Our target is a DUF2384 domain-containing protein from Agrococcus, possibly one domain of a longer chain. The binder is a nanobody, a single antibody domain that usually reaches its target through three loops, CDR1, CDR2 and CDR3. Both chains are numbered straight through from their first residue, so antibody numbering schemes don't apply.

Target sequence: MPQETAGSSQHVDPAPLSSAIGEFWPLAQTAVRLESSETELLKLVASGSVLSVVTADEQLLFPAFQFDERRVLPDLVPVLETLMPASDGWQVTQWLMTPSRQLGGRTPLETSRKGDAKFLRRLSSLAKDQAKTWARTTESR

Starting nanobody: QVQLQESGGGLVQPGGSLRLSCAASGTTYRIRYGGWYRQAPGKERELVASIFGDDTTVYAESVEGRFTISRDNVKNTLYLQMNSLKPEDTAMYYCRDLGSGSWGQGTQVTVSS

The two are predicted to dock like this:
């Protein structure tokens, strides 16, 4: 069962999540908006410092919600660097959009935008725990 | 699920060369977005090189000019050609399929005089 053993994922209906998530930008558009080259943006993809997804038709897309002006949300970057090595972009996106009691009922994404230091520390801890769970599933196979 | 298997690691003297391979099992899957990463003892895993769907490549500064990533779409295999090896290149090398997020098990490269 491909996705059920990878942490919080279940059989997710992408259409409702896509409506709530907003736009996804292609590589060239994203690079322009960040005032970056495509090569520099691809380095961020490879290092896990930006959230990217690969669609069924093999397109590399970037969820717009992660950006504030011309940068990735600063408090989101460490979360991405923790999670992306352990999973794929769709699972990370779903995780970022899922409310958590430990975050006061907010999502990790909301917390990365407006969280105070206490909630940002909790967010970091939750991300580390999730990455361990996802990595255990990957390595044990 | 994509399963990846690295090979080609070994012990080599400084200045030597090695070629790493990463084969994907499950025959219908194709690596479109791939990368090589390495982890030395006591250090974090770091990017070495990545190749993307349009064959654009990116390299860590420490290996640029010495290492070359490539892909054989017929064999569904990623390669890392490592030339002019230095002791600081000693690490466990992992391949990754960025689309699925899957990692290989790793192959050890040791550069020792």
């Amino acid at each position: 069962m491909p996705q059920e053993t990878a942490g919080s994922s279940q059989h997710v209906d992408p259409a409702p999540l896509s409506s709530a998530i907003g736009e996804f930008w292609p590589l060239a558009q994203t690079a322009v908006r960040l005032e970056s080259s495509e090569t520099e943006l691809l380095k961020l993809v490879a290092s896990g410092s930006v959230l990217s997804v690969v669609t069924a038709d093999e397109q590399l897309l970037f969820p717009a919600f992660q950006f504030d002006e011309r940068r990735v949300l600063p408090d989101l970057v460490p979360v991405l660097e923790t999670l992306m090595p352990a999973s794929d972009g769709w699972q990370v996106t779903q995780w970022l959009m899922t409310p958590s009691r430990q975050l006061g009922g907010r999502t990790p994404l909301e917390t990365s935008r407006k969280g105070d230091a206490k909630f940002l520390r909790r967010l970091s801890s939750l991300a580390k725990d999730q990455a361990k769970t996802w990595a255990r599933t990957t390595e044990s196979r | 699920q994509v399963q990846l298997q690295e090979s080609g690691g070994g012990l080599v003297q400084p200045g030597g060369s090695l070629r790493l391979s990463c084969a994907a099992s499950g025959t219908t899957y194709r690596i479109r977005y791939g990368g090589w990463y390495r982890q030395a003892p006591g250090k974090e895993r770091e990017l070495v090189a990545s190749i993307f769907g349009d064959d654009t490549t990116v390299y860590a500064e420490s290996v640029e000019g010495r290492f070359t990533i490539s892909r054989d779409n017929v064999k569904n295999t990623l390669y890392l050609q490592m030339n002019s090896l230095k002791p600081e290149d000693t690490a466990m090398y992992y391949c990754r399929d960025l689309g699925s997020g899957s990692w290989g098990q790793g192959t050890q490269v040791t550069v020792s005089s």

How does this nanobody sit? In CDR1, binder R32 forms a salt bridge with target E58, and binder Y33 lies across target V54, E58 and L60, with an H-bond to the backbone of E58. In CDR2, binder F52 rests on target L42 and V45, T56 on L42, and V58 on K43. In CDR3, binder R96 packs against target P85 and H-bonds to the backbone of M84, P85 and S87. The framework helps too: Y37 and L47 meet target A46, and W103 meets P85.

Every pose and every verdict here is a structure prediction model's opinion of the interface; none is a laboratory result. Each variant is built on the incumbent, the best design so far, and replaces it only if it is predicted to be better.

## Variant 1: CDR2, position 56

Problem: Classify the effect of T56->G on predicted interface affinity: enhancing, neutral, or detrimental? In the incumbent, binder T56 packs on target L42.

Solution: Enhancing, by prediction, and the edit is carried forward. G56 itself has no steady target contact, but its neighbors gain some: F52 now reaches target A46, D55 reaches L27, and V58 reaches L42. Perhaps the smaller residue lets the rest of the loop settle closer.

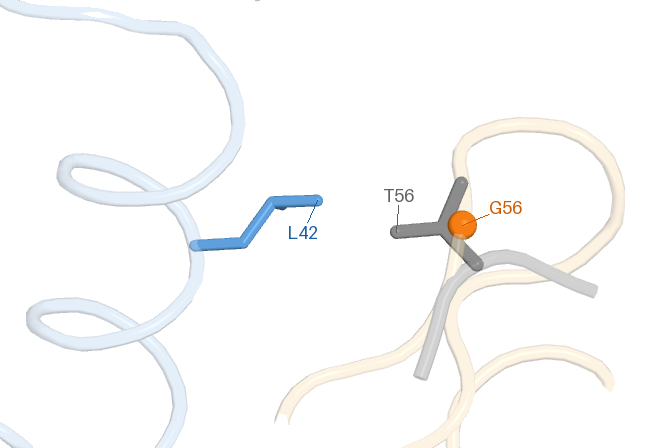
T56->G near target L42, with the old side chain in gray, the new one in orange and the target's residues in blue. Each close-up shows one of several predicted models, with close polar atoms joined by dashes; only those that persist from model to model count as bonds in the text.

## Variant 2: CDR1 position 29 and CDR3 position 99

Problem: Does Y29->Q/G99->R undermine what the incumbent already does well against the target? Binder Y29 has no steady target contact, and G99 only grazes target V54 and D88.

Solution: No, the model expects it to build on the incumbent, and both edits are kept. Q29 still has no steady contact. R99 packs on target V54 and forms a salt bridge with E58. Opposite charges plausibly help at position 99, though the two edits arrive together and their shares can't be separated.

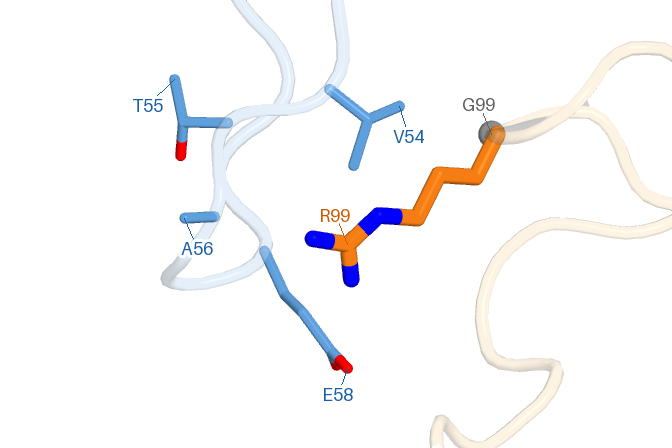
G99->R beside target V54, T55, A56 and E58.

## Variant 3: CDR2, positions 52 and 58

Problem: True or false: F52->V/V58->I would boost the binder's predicted affinity for the target. Binder F52 packs on target L42, V45 and A46; binder V58 packs on L42 and K43.

Solution: False; predicted affinity drops sharply, and the incumbent stays. V52 keeps only L42, while I58 holds the same contacts as V58. Binder D55 also loses target L27. A likely reason is that valine is too small to cover what the phenylalanine ring covers, but the pair is tested only as a pair.

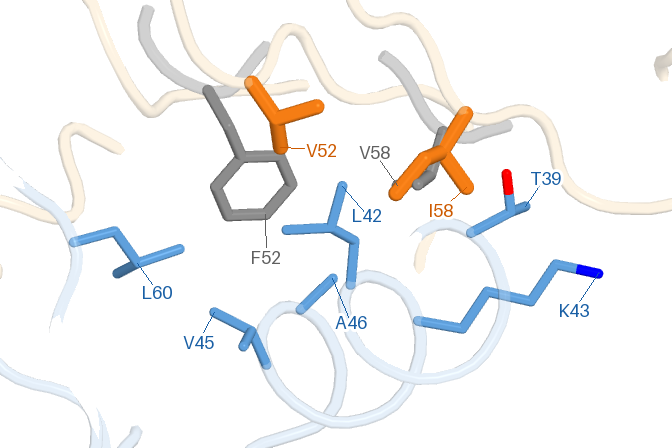
F52->V and V58->I near target T39, L42, K43, V45, A46 and L60.

## Variant 4: CDR3, position 96

Problem: Claim: the R96->Q variant is a better predicted binder than the incumbent. Agree or disagree? Binder R96 packs on target P85 and H-bonds to the backbone of M84, P85 and S87.

Solution: Disagree; it is expected to bind far worse, so R96 stays. Q96 makes only slight contact with the same stretch of target. Glutamine is polar but shorter and uncharged, and it probably can't replace arginine's reach and H-bonds here.

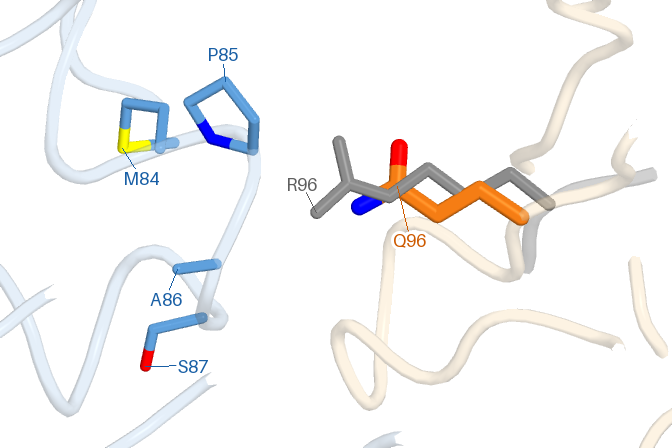
R96->Q near target M84, P85, A86 and S87.

## Variant 5: CDR1, position 33

Problem: Classify the effect of Y33->V on predicted interface affinity: enhancing, neutral, or detrimental? Binder Y33 packs on target V54, E58 and L60 and H-bonds to the backbone of E58.

Solution: Detrimental, in the model's view, and the edit is dropped. V33 still packs on target V54, but the contacts with E58 and L60 are gone. Valine has neither the aromatic ring nor the hydroxyl, which may account for the loss.

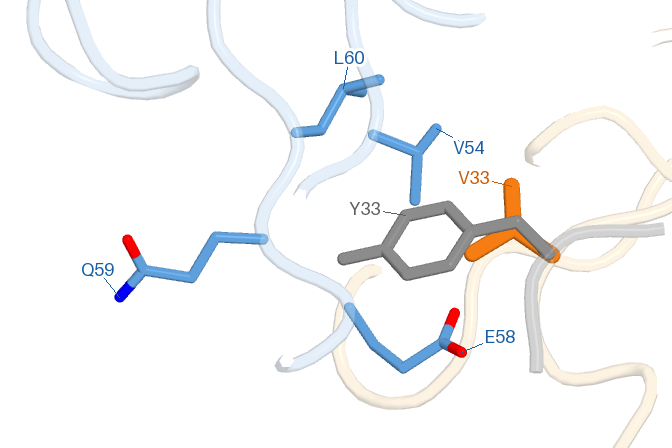
Y33->V near target V54, E58, Q59 and L60.

## Variant 6: CDR2, position 55

Problem: Does D55->G undermine what the incumbent already does well against the target? Binder D55 packs on target L27.

Solution: Yes, it is predicted to undermine it badly, and D55 is retained. G55 has no steady target contact, and neighboring F52 loses its hold on target A46. Glycine has no side chain to offer L27, and its flexibility may also loosen the loop.

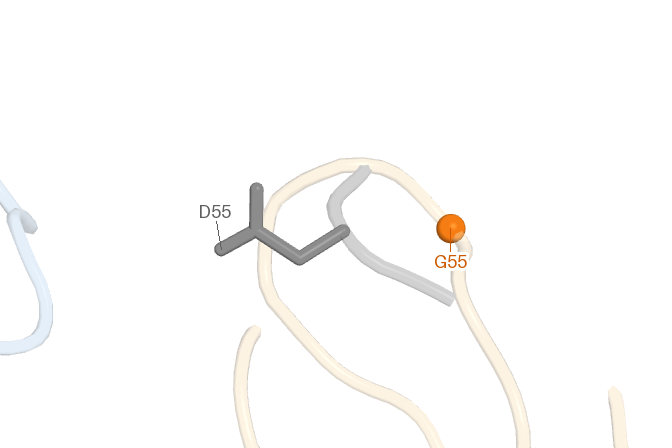
D55->G, with the old binder laid onto the new pose and no target residue close enough to be drawn.

## Variant 7: CDR3, position 100

Problem: True or false: S100->K would boost the binder's predicted affinity for the target. Binder S100 comes only loosely near target D88.

Solution: False; predicted affinity stays about level, and the incumbent keeps its serine. K100 touches D88 as lightly as S100 did. Lysine and aspartate carry opposite charges, but with no firm contact formed, the attraction probably counts for little.

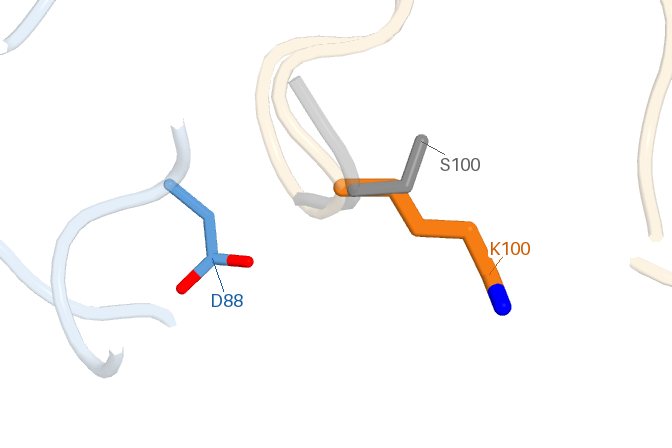
S100->K near target D88.

## Variant 8: CDR2, positions 52 and 59

Problem: Claim: the F52->L/Y59->H variant is a better predicted binder than the incumbent. Agree or disagree? Binder F52 packs on target L42, V45 and A46, while Y59 only brushes K43.

Solution: Disagree; the prediction is far worse, and neither edit is adopted. L52 keeps target L42 and V45 but loses A46, and H59 has no steady contact. Binder Q1 picks up target R141, evidently without making up the difference. Leucine is greasy but lacks the flat aromatic ring, a possible reason, though Y59->H may share the blame.

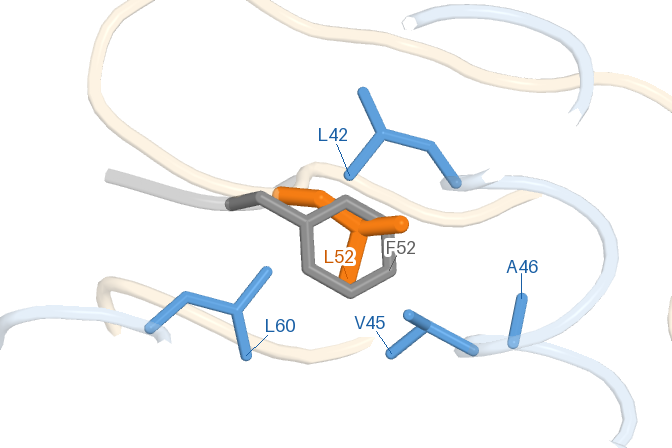
F52->L near target L42, V45, A46 and L60.

## Variant 9: CDR2, positions 50 and 55

Problem: Classify the effect of S50->K/D55->S on predicted interface affinity: enhancing, neutral, or detrimental? Binder S50 lies at the edge of contact with target A46, and D55 packs on L27.

Solution: Detrimental, and strongly so by prediction; the incumbent stands. The model can't place either new side chain with confidence, so the contacts don't explain the result. One suspicion is that a long, charged lysine fits poorly near small, nonpolar A46, but the two edits can't be told apart.

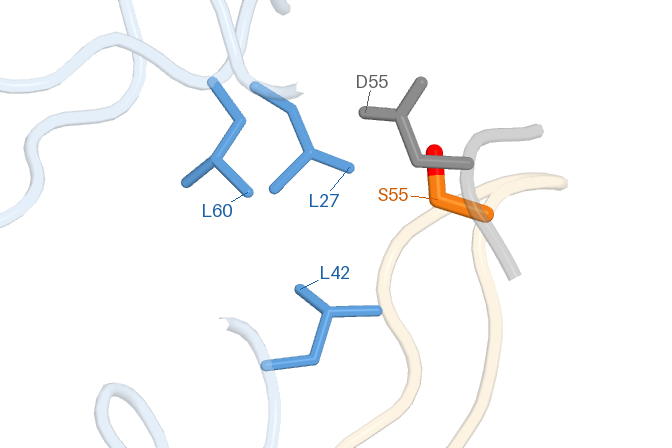
D55->S in the region of target L27, L42 and L60.

## Variant 10: CDR1, positions 32 and 33

Problem: Does R32->G/Y33->N undermine what the incumbent already does well against the target? Binder R32 packs on target E58 and forms a salt bridge with it; Y33 packs on V54, E58 and L60 and H-bonds to the backbone of E58.

Solution: Yes, it is predicted to undermine it, and both edits are left behind. The whole pose shifts: G32 has no steady contact, N33 lands on target L42, and D55 loses L27. Binder R45 also ends up close to target R141, a pairing of like charges. Removing a charged and an aromatic side chain together probably costs the binder its grip around E58.

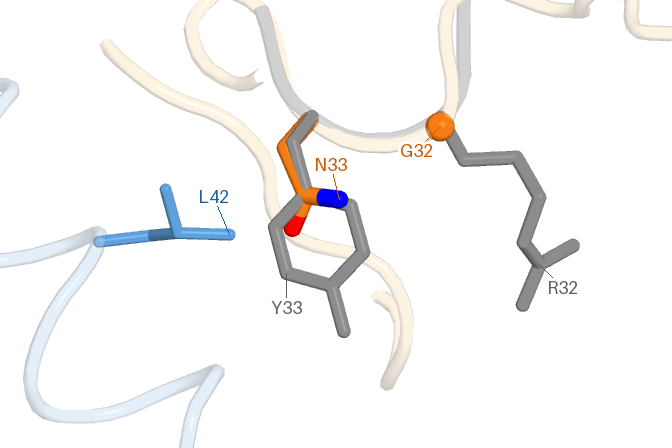
R32->G and Y33->N near target L42, with the old binder laid onto the new pose.

## Variant 11: CDR2, positions 52 and 54

Problem: True or false: F52->L/D54->S would boost the binder's predicted affinity for the target. Binder F52 packs on target L42, V45 and A46; D54 has no steady target contact.

Solution: False; predicted affinity falls a long way, and the incumbent is unchanged. L52 again keeps target L42 and V45 without A46, and S54 touches nothing steadily. Binder R99 gains an H-bond to the backbone of target T55, which doesn't rescue the variant. Loss of the aromatic ring is again a reasonable suspect, with D54->S not ruled out.

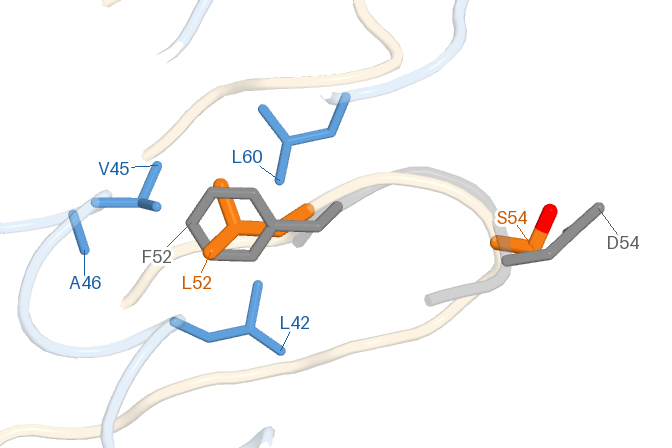
F52->L and D54->S near target L42, V45, A46 and L60.

## Variant 12: CDR3, position 99

Problem: Claim: the R99->H variant is a better predicted binder than the incumbent. Agree or disagree? Binder R99 packs on target V54 and forms a salt bridge with E58.

Solution: Disagree; it is expected to bind worse, and R99 remains. H99 still packs on V54 and H-bonds to E58, but the salt bridge is gone. Histidine is usually mostly uncharged near neutral pH, so its pull on an acidic residue is likely weaker.

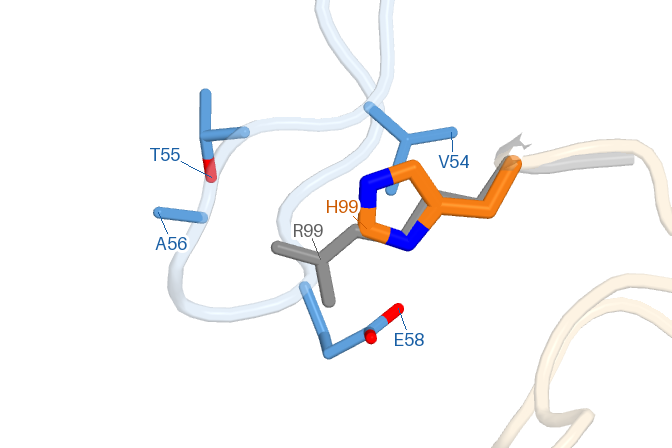
R99->H near target V54, T55, A56 and E58.

## Variant 13: CDR1 position 33 and CDR3 position 100

Problem: Classify the effect of Y33->N/S100->A on predicted interface affinity: enhancing, neutral, or detrimental? Binder Y33 packs on target V54, E58 and L60 and H-bonds to the backbone of E58; S100 has a passing contact with D88.

Solution: Detrimental, by a large predicted margin, so the incumbent is kept. The pose shifts, neither new residue has a steady contact, F52 loses target A46, and D55 loses L27. Small, polar asparagine likely can't do the tyrosine's packing, although S100->A is changed at the same time.

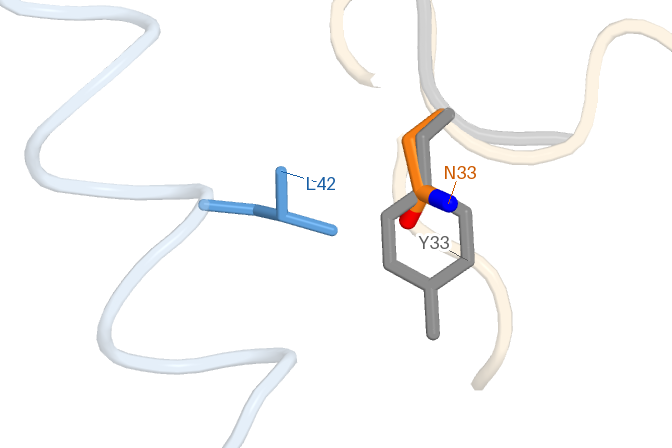
Y33->N near target L42, with the old binder laid onto the new pose.

## Variant 14: CDR1 position 32 and CDR2 position 55

Problem: Does R32->K/D55->L undermine what the incumbent already does well against the target? Binder R32 packs on target E58 and forms a salt bridge with it; D55 packs on L27.

Solution: No, it is predicted to build on it, and both edits join the incumbent. K32 still packs on E58, without the salt bridge. L55 packs on target L27 and now L60 as well. A greasy side chain between two leucines is a natural match, though this variant alone can't say which edit matters.

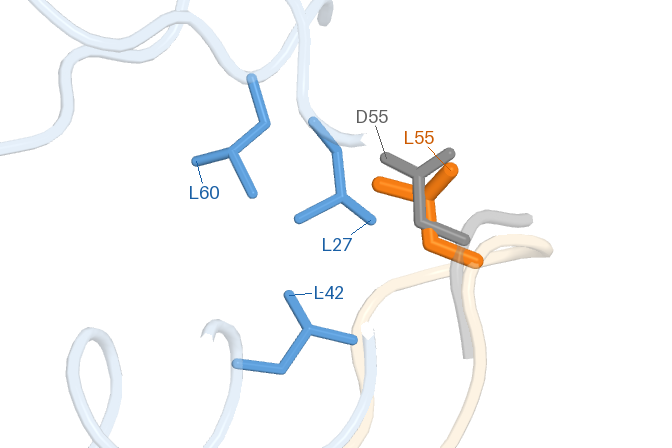
D55->L near target L27, L42 and L60.

## Variant 15: CDR1, position 32

Problem: True or false: K32->R would boost the binder's predicted affinity for the target. Binder K32 packs on target E58.

Solution: False; predicted affinity stays about level, and K32 is kept. R32 packs on E58 and restores the salt bridge, with no clear benefit. Both side chains are positively charged, which may be what matters most here. The result also looks back: with L55 in place, lysine and arginine are about equal, so the previous gain appears to come mainly from D55->L.

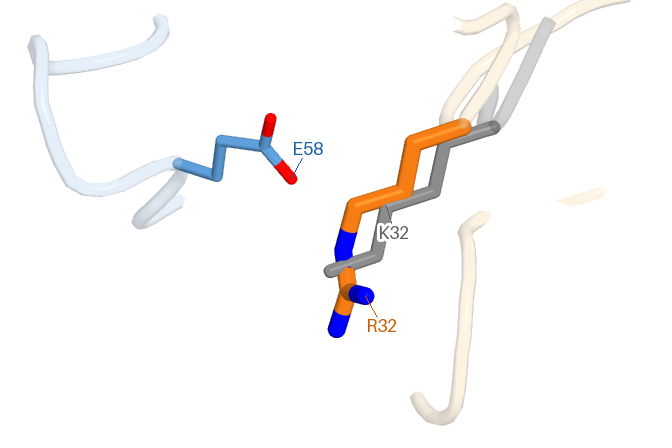
K32->R beside target E58.

## What this target wants from a binder

The overall best is the incumbent from variant 14. It carries Y29->Q, R32->K, D55->L, T56->G and G99->R, and is predicted to be far better than the starting nanobody.

Final nanobody: QVQLQESGGGLVQPGGSLRLSCAASGTTQRIKYGGWYRQAPGKERELVASIFGDLGTVYAESVEGRFTISRDNVKNTLYLQMNSLKPEDTAMYYCRDLRSGSWGQGTQVTVSS

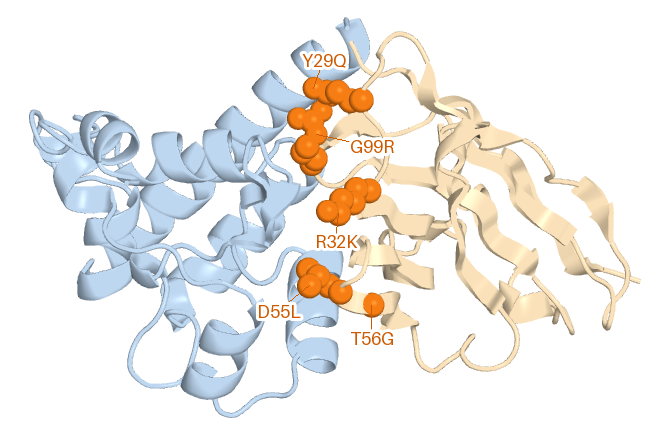
The whole final complex, with the target in pale blue, the binder in pale orange, and the side chains that differ from the start as orange spheres.

What do the predictions favor? On the target's greasy patch, they favor an aromatic residue at binder position 52, over L42, V45 and A46. Valine and leucine both fare far worse there, though always alongside another edit. At position 55 they favor leucine, facing target L27 and L60. Aspartate is serviceable, glycine is poor, and serine fails in company with S50->K. Glycine suits position 56, where it seems to help its neighbors.

Around target E58, the predictions favor tyrosine at position 33; valine is worse, and asparagine does badly in both of its pairings. Position 32 accepts lysine or arginine equally, while glycine there is tested only beside Y33->N. Position 99 favors arginine over histidine, and probably over the original glycine.

At target M84, P85 and S87, keep arginine at position 96, since glutamine loses its H-bonds. Position 100 matters less: lysine there changes little.

The things to avoid, then, are shrinking the side chains that fill the greasy patch, giving up the positive charge at position 99, and trading away R96 or Y33.